Side-chain swaps in a minibinder against a C2H2-type domain-containing protein

Target, a C2H2-type domain-containing protein or one domain of it: MVIMIHQMRAETGPTGATDSVVSWHIVRDADLTALCGRELAADAPLQDATRWTVDPDHNCHTCGALFLRETPYLPDEHTG

Starting binder, 69 residues: SRVRSIMREIVRLLRSDPDSFDEARRVLERLRDEDPEIFRDVERGFRRVFRGNPLARALVISLIIEVLQ

Predicted starting complex, target first:
């Protein structure tokens, strides 16, 4: 049985500069296709998903929404 | 509970389309300004609810960080 994990992978600018992150996306494992469908470069930075809090202004909201749709979490706080 | 109702609304918005992200942001901004004790309770609630799901927690906490900037 293989456990899938979500990670974040960068979308870099059109010049290919490795330091210019346009957006952070969520991917499964080390996939090159983000949850939102964006194709990402194989050499684009890949980081643990808990780093989503580091640069919130550049996070892809579509990836976030799609992840939350797949993840049951309520109602562990209440029964309703 | 008002805290639980607000938490449900924020998550519903975050699960929606990208335009709803700005609506979730505005809800939290109003709460920060008008009811800061409730805002803190909402933040603590998200940290507790998502304690077992680090990415879900990070998604919601990232929004809270933006609101507090």

The site centred on a helical stretch of the target carrying Gly64, Phe67 and Leu68. On one side lay Trp52 and Thr53, and on the other a loop running through Thr71, Tyr73 and Leu74. The binder's helix 1 lay along target Leu68, Arg69 and that loop, while its helix 4 covered target Trp52, Thr53 and Phe67.

All structures and binding outcomes here came from computation, and none was measured. Each step was compared with the baseline, the best design up to that point.

1. L14D replaced a leucine in the binder's helix 1 that rested against target Leu68. The swap was expected to lower affinity sharply. No reliable bound arrangement emerged, so the aspartate's contacts could not be read. Putting a charge against a hydrophobic side chain probably cost desolvation energy with nothing in return.

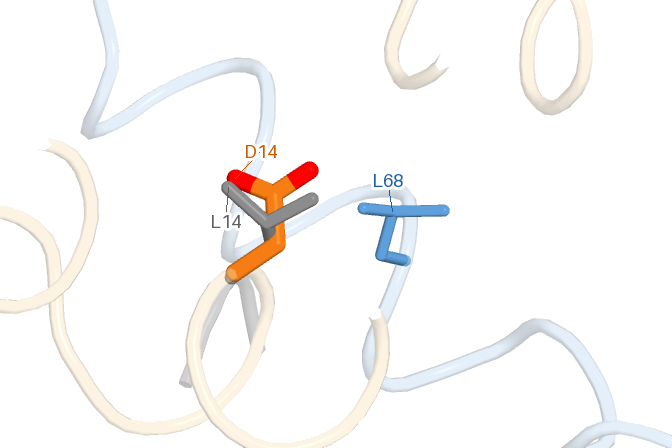
L14D beside target Leu68, with the old side chain gray, the new one orange and target residues blue, as in all the close-ups. Each close-up shows one of several predicted models, with close polar atoms joined by dashes; the discussion ignores those that don't recur across predictions.

2. A58W changed a helix 4 alanine that only grazed target Ala49, Thr50, Trp52 and Thr53. There was reason to expect much weaker binding. The tryptophan reached target Met8, Trp52, Thr53 and Asn59 and hydrogen-bonded to the Trp52 backbone. Binder Leu59 gained target Ile26, while binder Ile65 lost Thr53. Despite the added contacts, the ring probably kept the helix from seating properly.

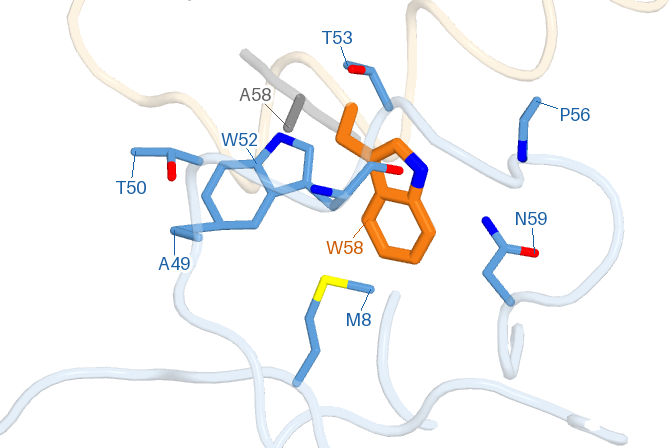
A58W with target Met8, Trp52, Thr53 and Asn59.

3. N53Q lengthened an asparagine in the loop before the binder's helix 4, in light contact with target Phe67 and Thr71. With it, the binder was predicted to bind about equally well. The glutamine just brushed target Thr71 and Pro72, apparently trading one marginal contact for another.

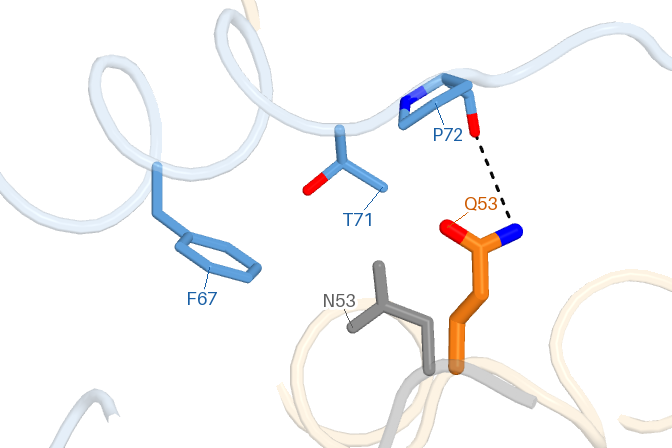
N53Q with target Phe67, Thr71 and Pro72.

4. A58V returned to the binder alanine skimming target Ala49, Thr50, Trp52 and Thr53. Predicted binding after the swap was greatly reduced. Valine pressed on target Thr50, Trp52 and Thr53, and binder Leu59 again picked up Ile26. Even this modest enlargement seemed too much for the space, and valine's branching next to the backbone also suits a helix less well than alanine does.

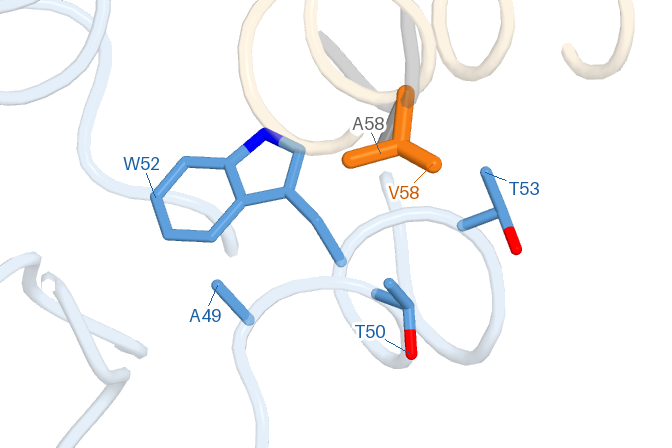
A58V with target Ala49, Thr50, Trp52 and Thr53.

5. R51V removed a binder loop arginine that had no persistent contact with the target. It was expected to leave affinity intact. The valine made no lasting contact either, so the position probably lay outside the working interface.

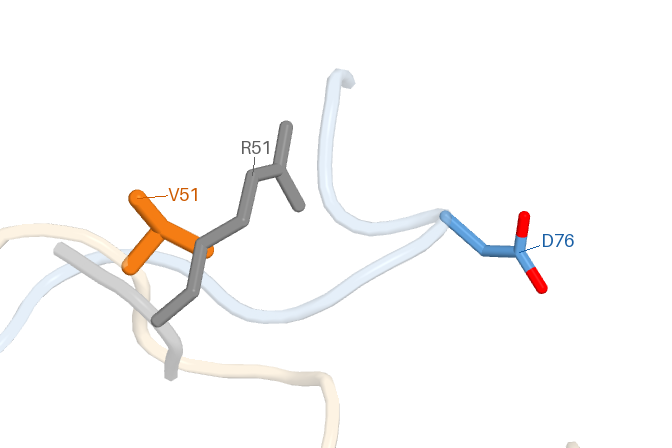
R51V with target Asp76.

6. L14F put an aromatic ring in place of the binder leucine lying on target Leu68. The model gave reason to expect weaker binding. Phenylalanine kept Leu68 and spread onto target Gly64 and Ala65, but binder Arg15 lost its hydrogen bond to the Leu68 backbone. Taken with the aspartate, this suggested that the position needed both hydrophobicity and the right size, since a larger group could disturb the polar contact next door.

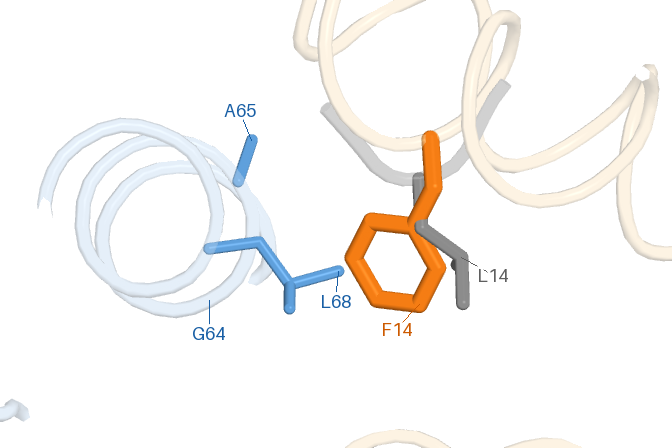
L14F with target Gly64, Ala65 and Leu68.

7. P54Y replaced a proline at the start of the binder's helix 4, which lightly touched target Thr50. The binder was predicted to hold the target about as well as before. Tyrosine made fuller contact with Thr50, but a ring laid against a small polar residue at the rim probably buried little of value.

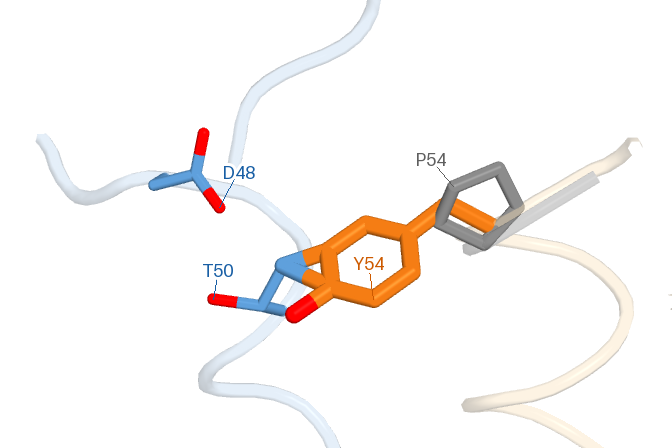
P54Y with target Asp48 and Thr50.

8. R15L changed a helix 1 arginine that hydrogen-bonded to the backbone of target Leu68 and Thr71 and lay against Leu68, Arg69 and Tyr73. Computed binding after the swap fell steeply. Leucine kept the contacts with Leu68 and Arg69, and the binder's main chain still bonded to Arg69, but the side-chain hydrogen bonds and the Tyr73 contact were gone. The arginine probably tied the end of the target helix to the following loop by donating to backbone carbonyls, which leucine cannot do.

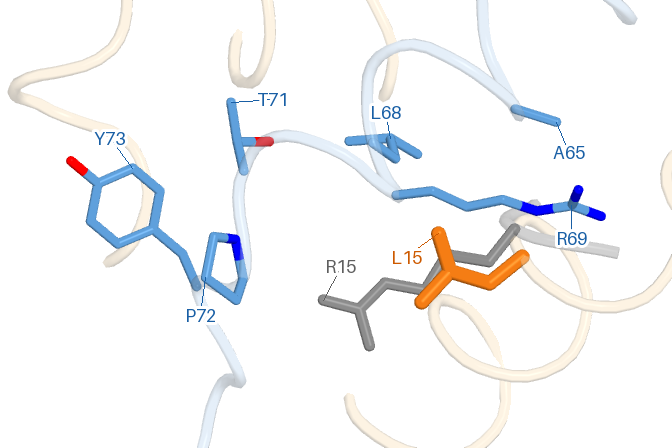
R15L with target Leu68, Arg69, Thr71 and Tyr73.

9. I65Q made a polar residue of a helix 4 isoleucine that sat against target Thr53. The swap was expected to have little effect on affinity. Glutamine scarcely reached Thr53, which suggested that this hydrophobic contact had contributed little.

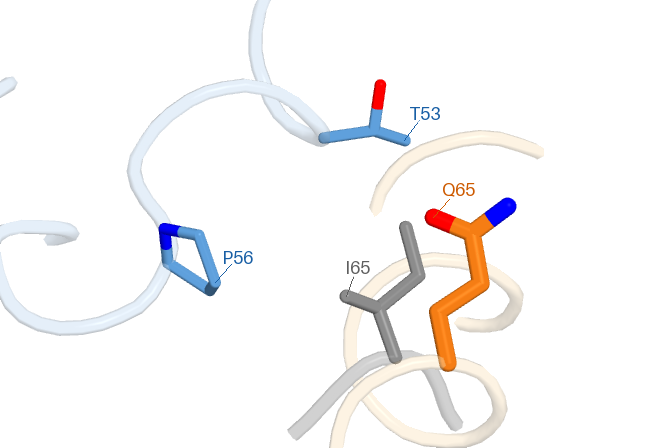
I65Q with target Thr53 and Pro56.

10. E66W replaced a glutamate late in the binder's helix 4, in contact with target Pro56 and close to the like charge of Asp57. There was reason to expect neither stronger nor weaker binding. Tryptophan kept Pro56 and hydrogen-bonded to Asp57, and binder Arg4 gained target Pro75. This looked favorable chemically, but solvent may already have screened the repulsion at this edge. The baseline kept its glutamate.

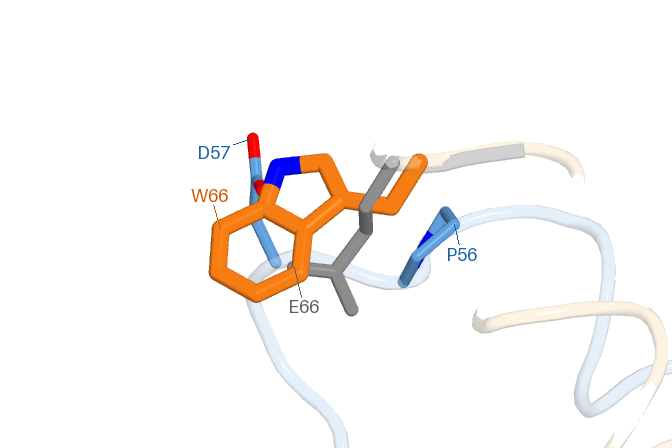
E66W with target Pro56 and Asp57.

11. A56L enlarged a helix 4 alanine that made only slight contact with target Phe67 and Leu68. With this swap, the binder was predicted to bind far worse. Leucine met target Leu68 and Tyr73, binder Pro54 settled on Thr50, and binder Ile65 came away from Thr53. Changes at both ends of the helix suggested that the larger side chain had wedged it out of position.

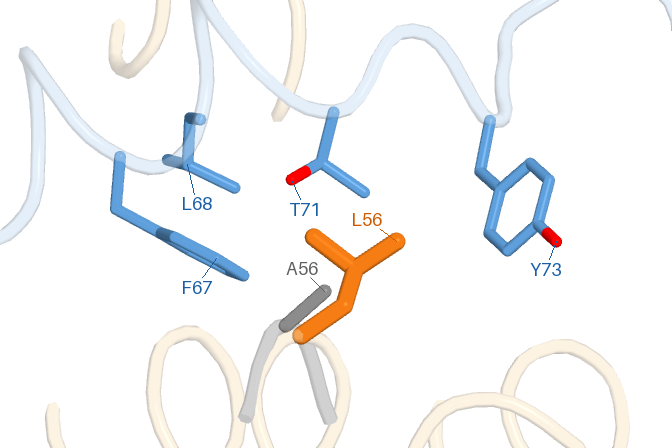
A56L with target Phe67, Leu68, Thr71 and Tyr73.

12. S62N altered a helix 4 serine that lay against target Thr53. Binding after the swap was reduced in the prediction. The asparagine contacted target Pro56 instead, binder Ala58 moved onto Trp52, and binder Leu55 lost His6. The amide was probably too bulky for the serine's place and nudged the helix along the surface.

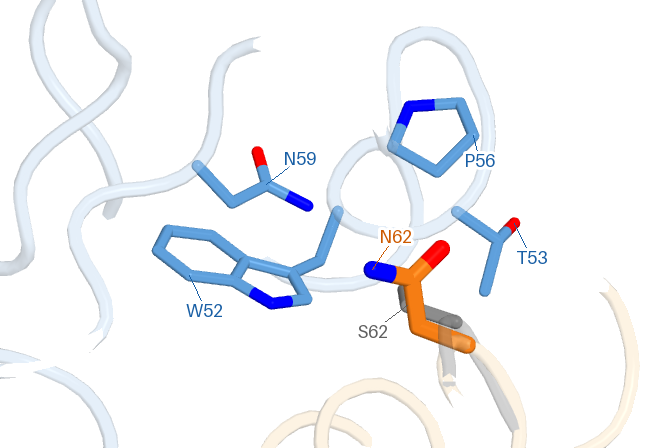
S62N with target Trp52, Thr53, Pro56 and Asn59.

13. A58Y placed a tyrosine where the binder's alanine had just cleared target Ala49, Thr50, Trp52 and Thr53. It was expected to lower affinity substantially. The ring lay on target Thr50 and Thr53, contacts that do not explain the loss on their own. With valine and tryptophan faring similarly, lack of room was the simplest inference.

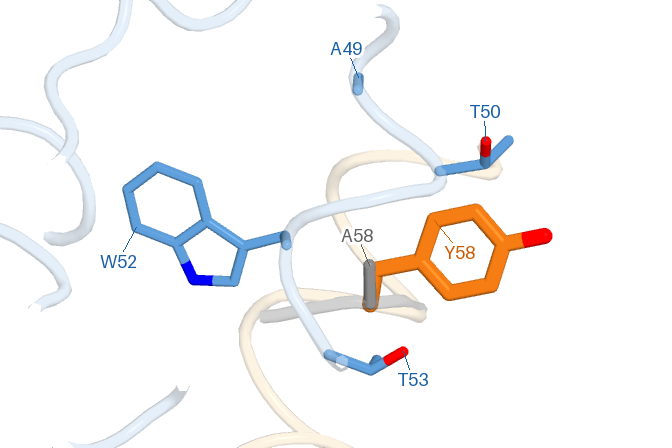
A58Y with target Ala49, Thr50, Trp52 and Thr53.

14. R8D reversed the charge of a helix 1 residue that leaned on target Leu74. There was reason to expect stronger binding. The aspartate hydrogen-bonded to target Tyr73, with a further bond involving backbone. A short acceptor probably fixed this loop more precisely than a long, flexible arginine resting on it had. The swap was carried forward into the baseline.

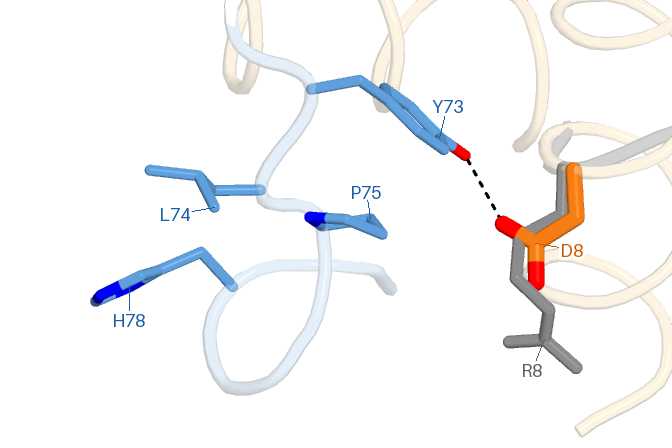
R8D with target Tyr73, Leu74, Pro75 and His78.

15. L59I, made on the R8D baseline, changed the branching of a helix 4 leucine nestled among target Trp52, Gly64, Phe67 and Leu68. The resulting binder was predicted to bind better. Isoleucine kept the same partners, but binder Asn53 now lay against Phe67, and binder Ser62 exchanged its packing with Trp52 and Thr53 for a hydrogen bond to the Trp52 backbone. The new shape, at the same volume, seemed to let the helix settle more favorably. The baseline became R8D/L59I.

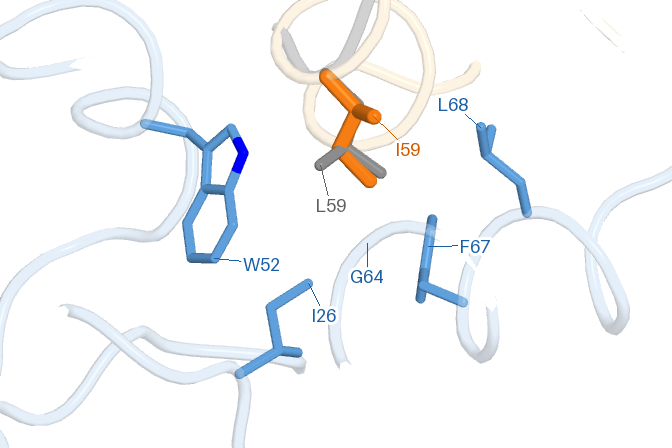
L59I with target Ile26, Trp52, Gly64, Phe67 and Leu68.

16. A56L was tried on this baseline, where the binder's alanine grazed target Phe67, Leu68 and Thr71. Modelled binding after the swap was much reduced. Leucine engaged those same residues closely, but binder Asp8 lost its backbone hydrogen bond and packing with Tyr73, and binder Arg15 stopped resting against Arg69. Bulk on helix 4 apparently loosened the hold of helix 1 as well.

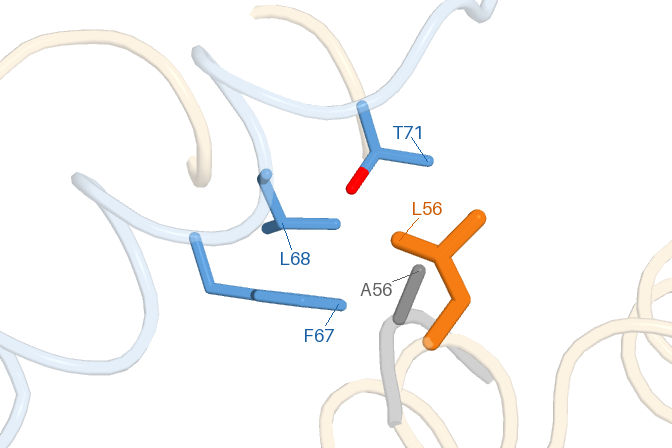
A56L with target Phe67, Leu68 and Thr71.

17. A56I put a differently branched side chain at the same binder alanine, beside target Phe67, Leu68 and Thr71. It too was expected to lower affinity sharply. Isoleucine pressed against those residues and binder Ile65 gained target Pro56, but Asp8 lost its hydrogen bonds and packing with Tyr73 altogether. Since both isomers fared poorly, the likely problem was volume.

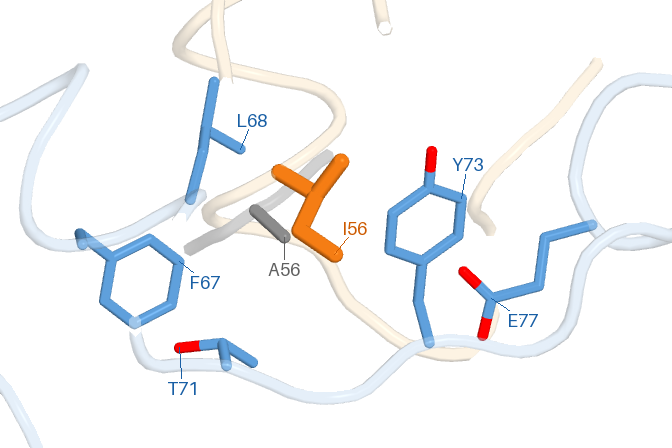
A56I with target Phe67, Leu68, Thr71 and Tyr73.

18. D17E lengthened an aspartate in the loop after the binder's helix 1, at the fringe of target Arg69. There was reason to expect binding of about the same strength. Glutamate also made only glancing contact with Arg69, so the extra reach apparently produced no useful salt bridge.

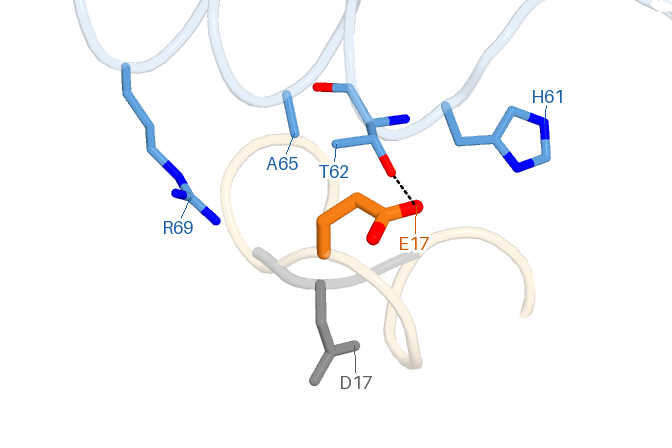
D17E with target His61, Thr62, Ala65 and Arg69.

19. V11I added a methyl group to a helix 1 valine lying against target Tyr73. The binder was predicted to bind equally well with it. Isoleucine kept the same contact, suggesting room for the extra carbon but nothing to gain from it. The baseline retained valine.

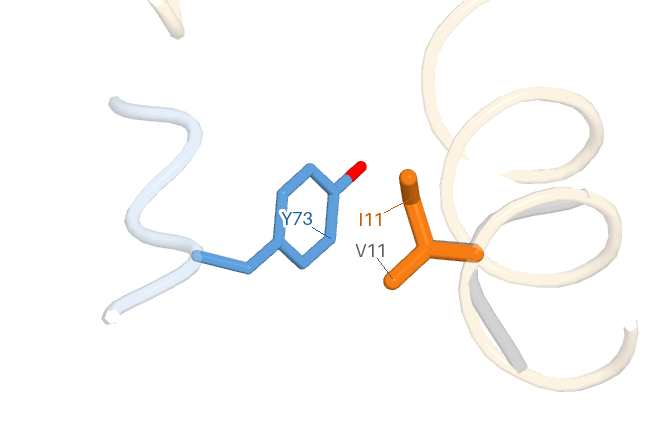
V11I with target Tyr73.

The best design overall was R8D/L59I. Its interface was modelled with confidence, and its predicted binding was far better than that of the starting binder.

Final binder: SRVRSIMDEIVRLLRSDPDSFDEARRVLERLRDEDPEIFRDVERGFRRVFRGNPLARAIVISLIIEVLQ

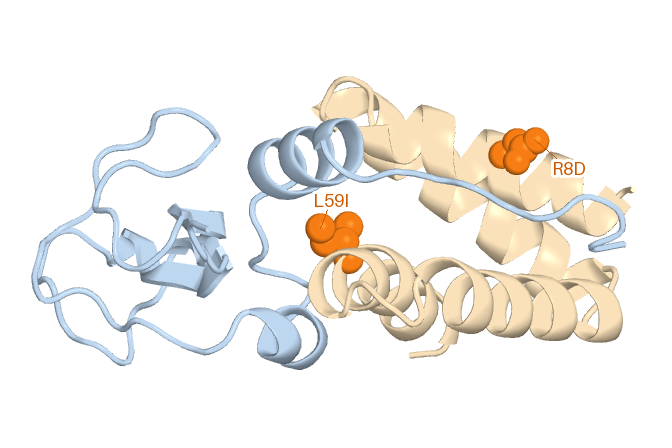
The whole final complex, with the target pale blue, the binder pale orange and the side chains that differ from the start shown as orange spheres.

For this target, the predictions favored a closely fitted hydrophobic centre with hydrogen bonds on either side. Binder position 59 did better with isoleucine than leucine against target Trp52, Gly64, Phe67 and Leu68, and position 14 did best with leucine against Leu68. Binder Leu55 and Phe50 also made nonpolar contacts in the final model, though neither was varied. On one flank, the predictions favored arginine at binder position 15 for the backbone of target Leu68 and Thr71, and aspartate at 8 for Tyr73, with valine or isoleucine at 11 against that ring. On the other, they favored a small serine at 62, which could bond to the target's Trp52 backbone.

The main thing to avoid was added bulk where helix 4 lay close to the target. Binder Ala56 and Ala58 looked like gaps to fill, yet every larger residue tried there was predicted to weaken binding greatly. The predictions also went against aspartate or phenylalanine at 14, leucine at 15 and asparagine at 62. Binder positions 17, 51, 53, 54, 65 and 66 tolerated the swaps tried but gained nothing from them. The computed gains came from a shorter hydrogen-bonding side chain at the Tyr73 loop and a better shape in the hydrophobic centre.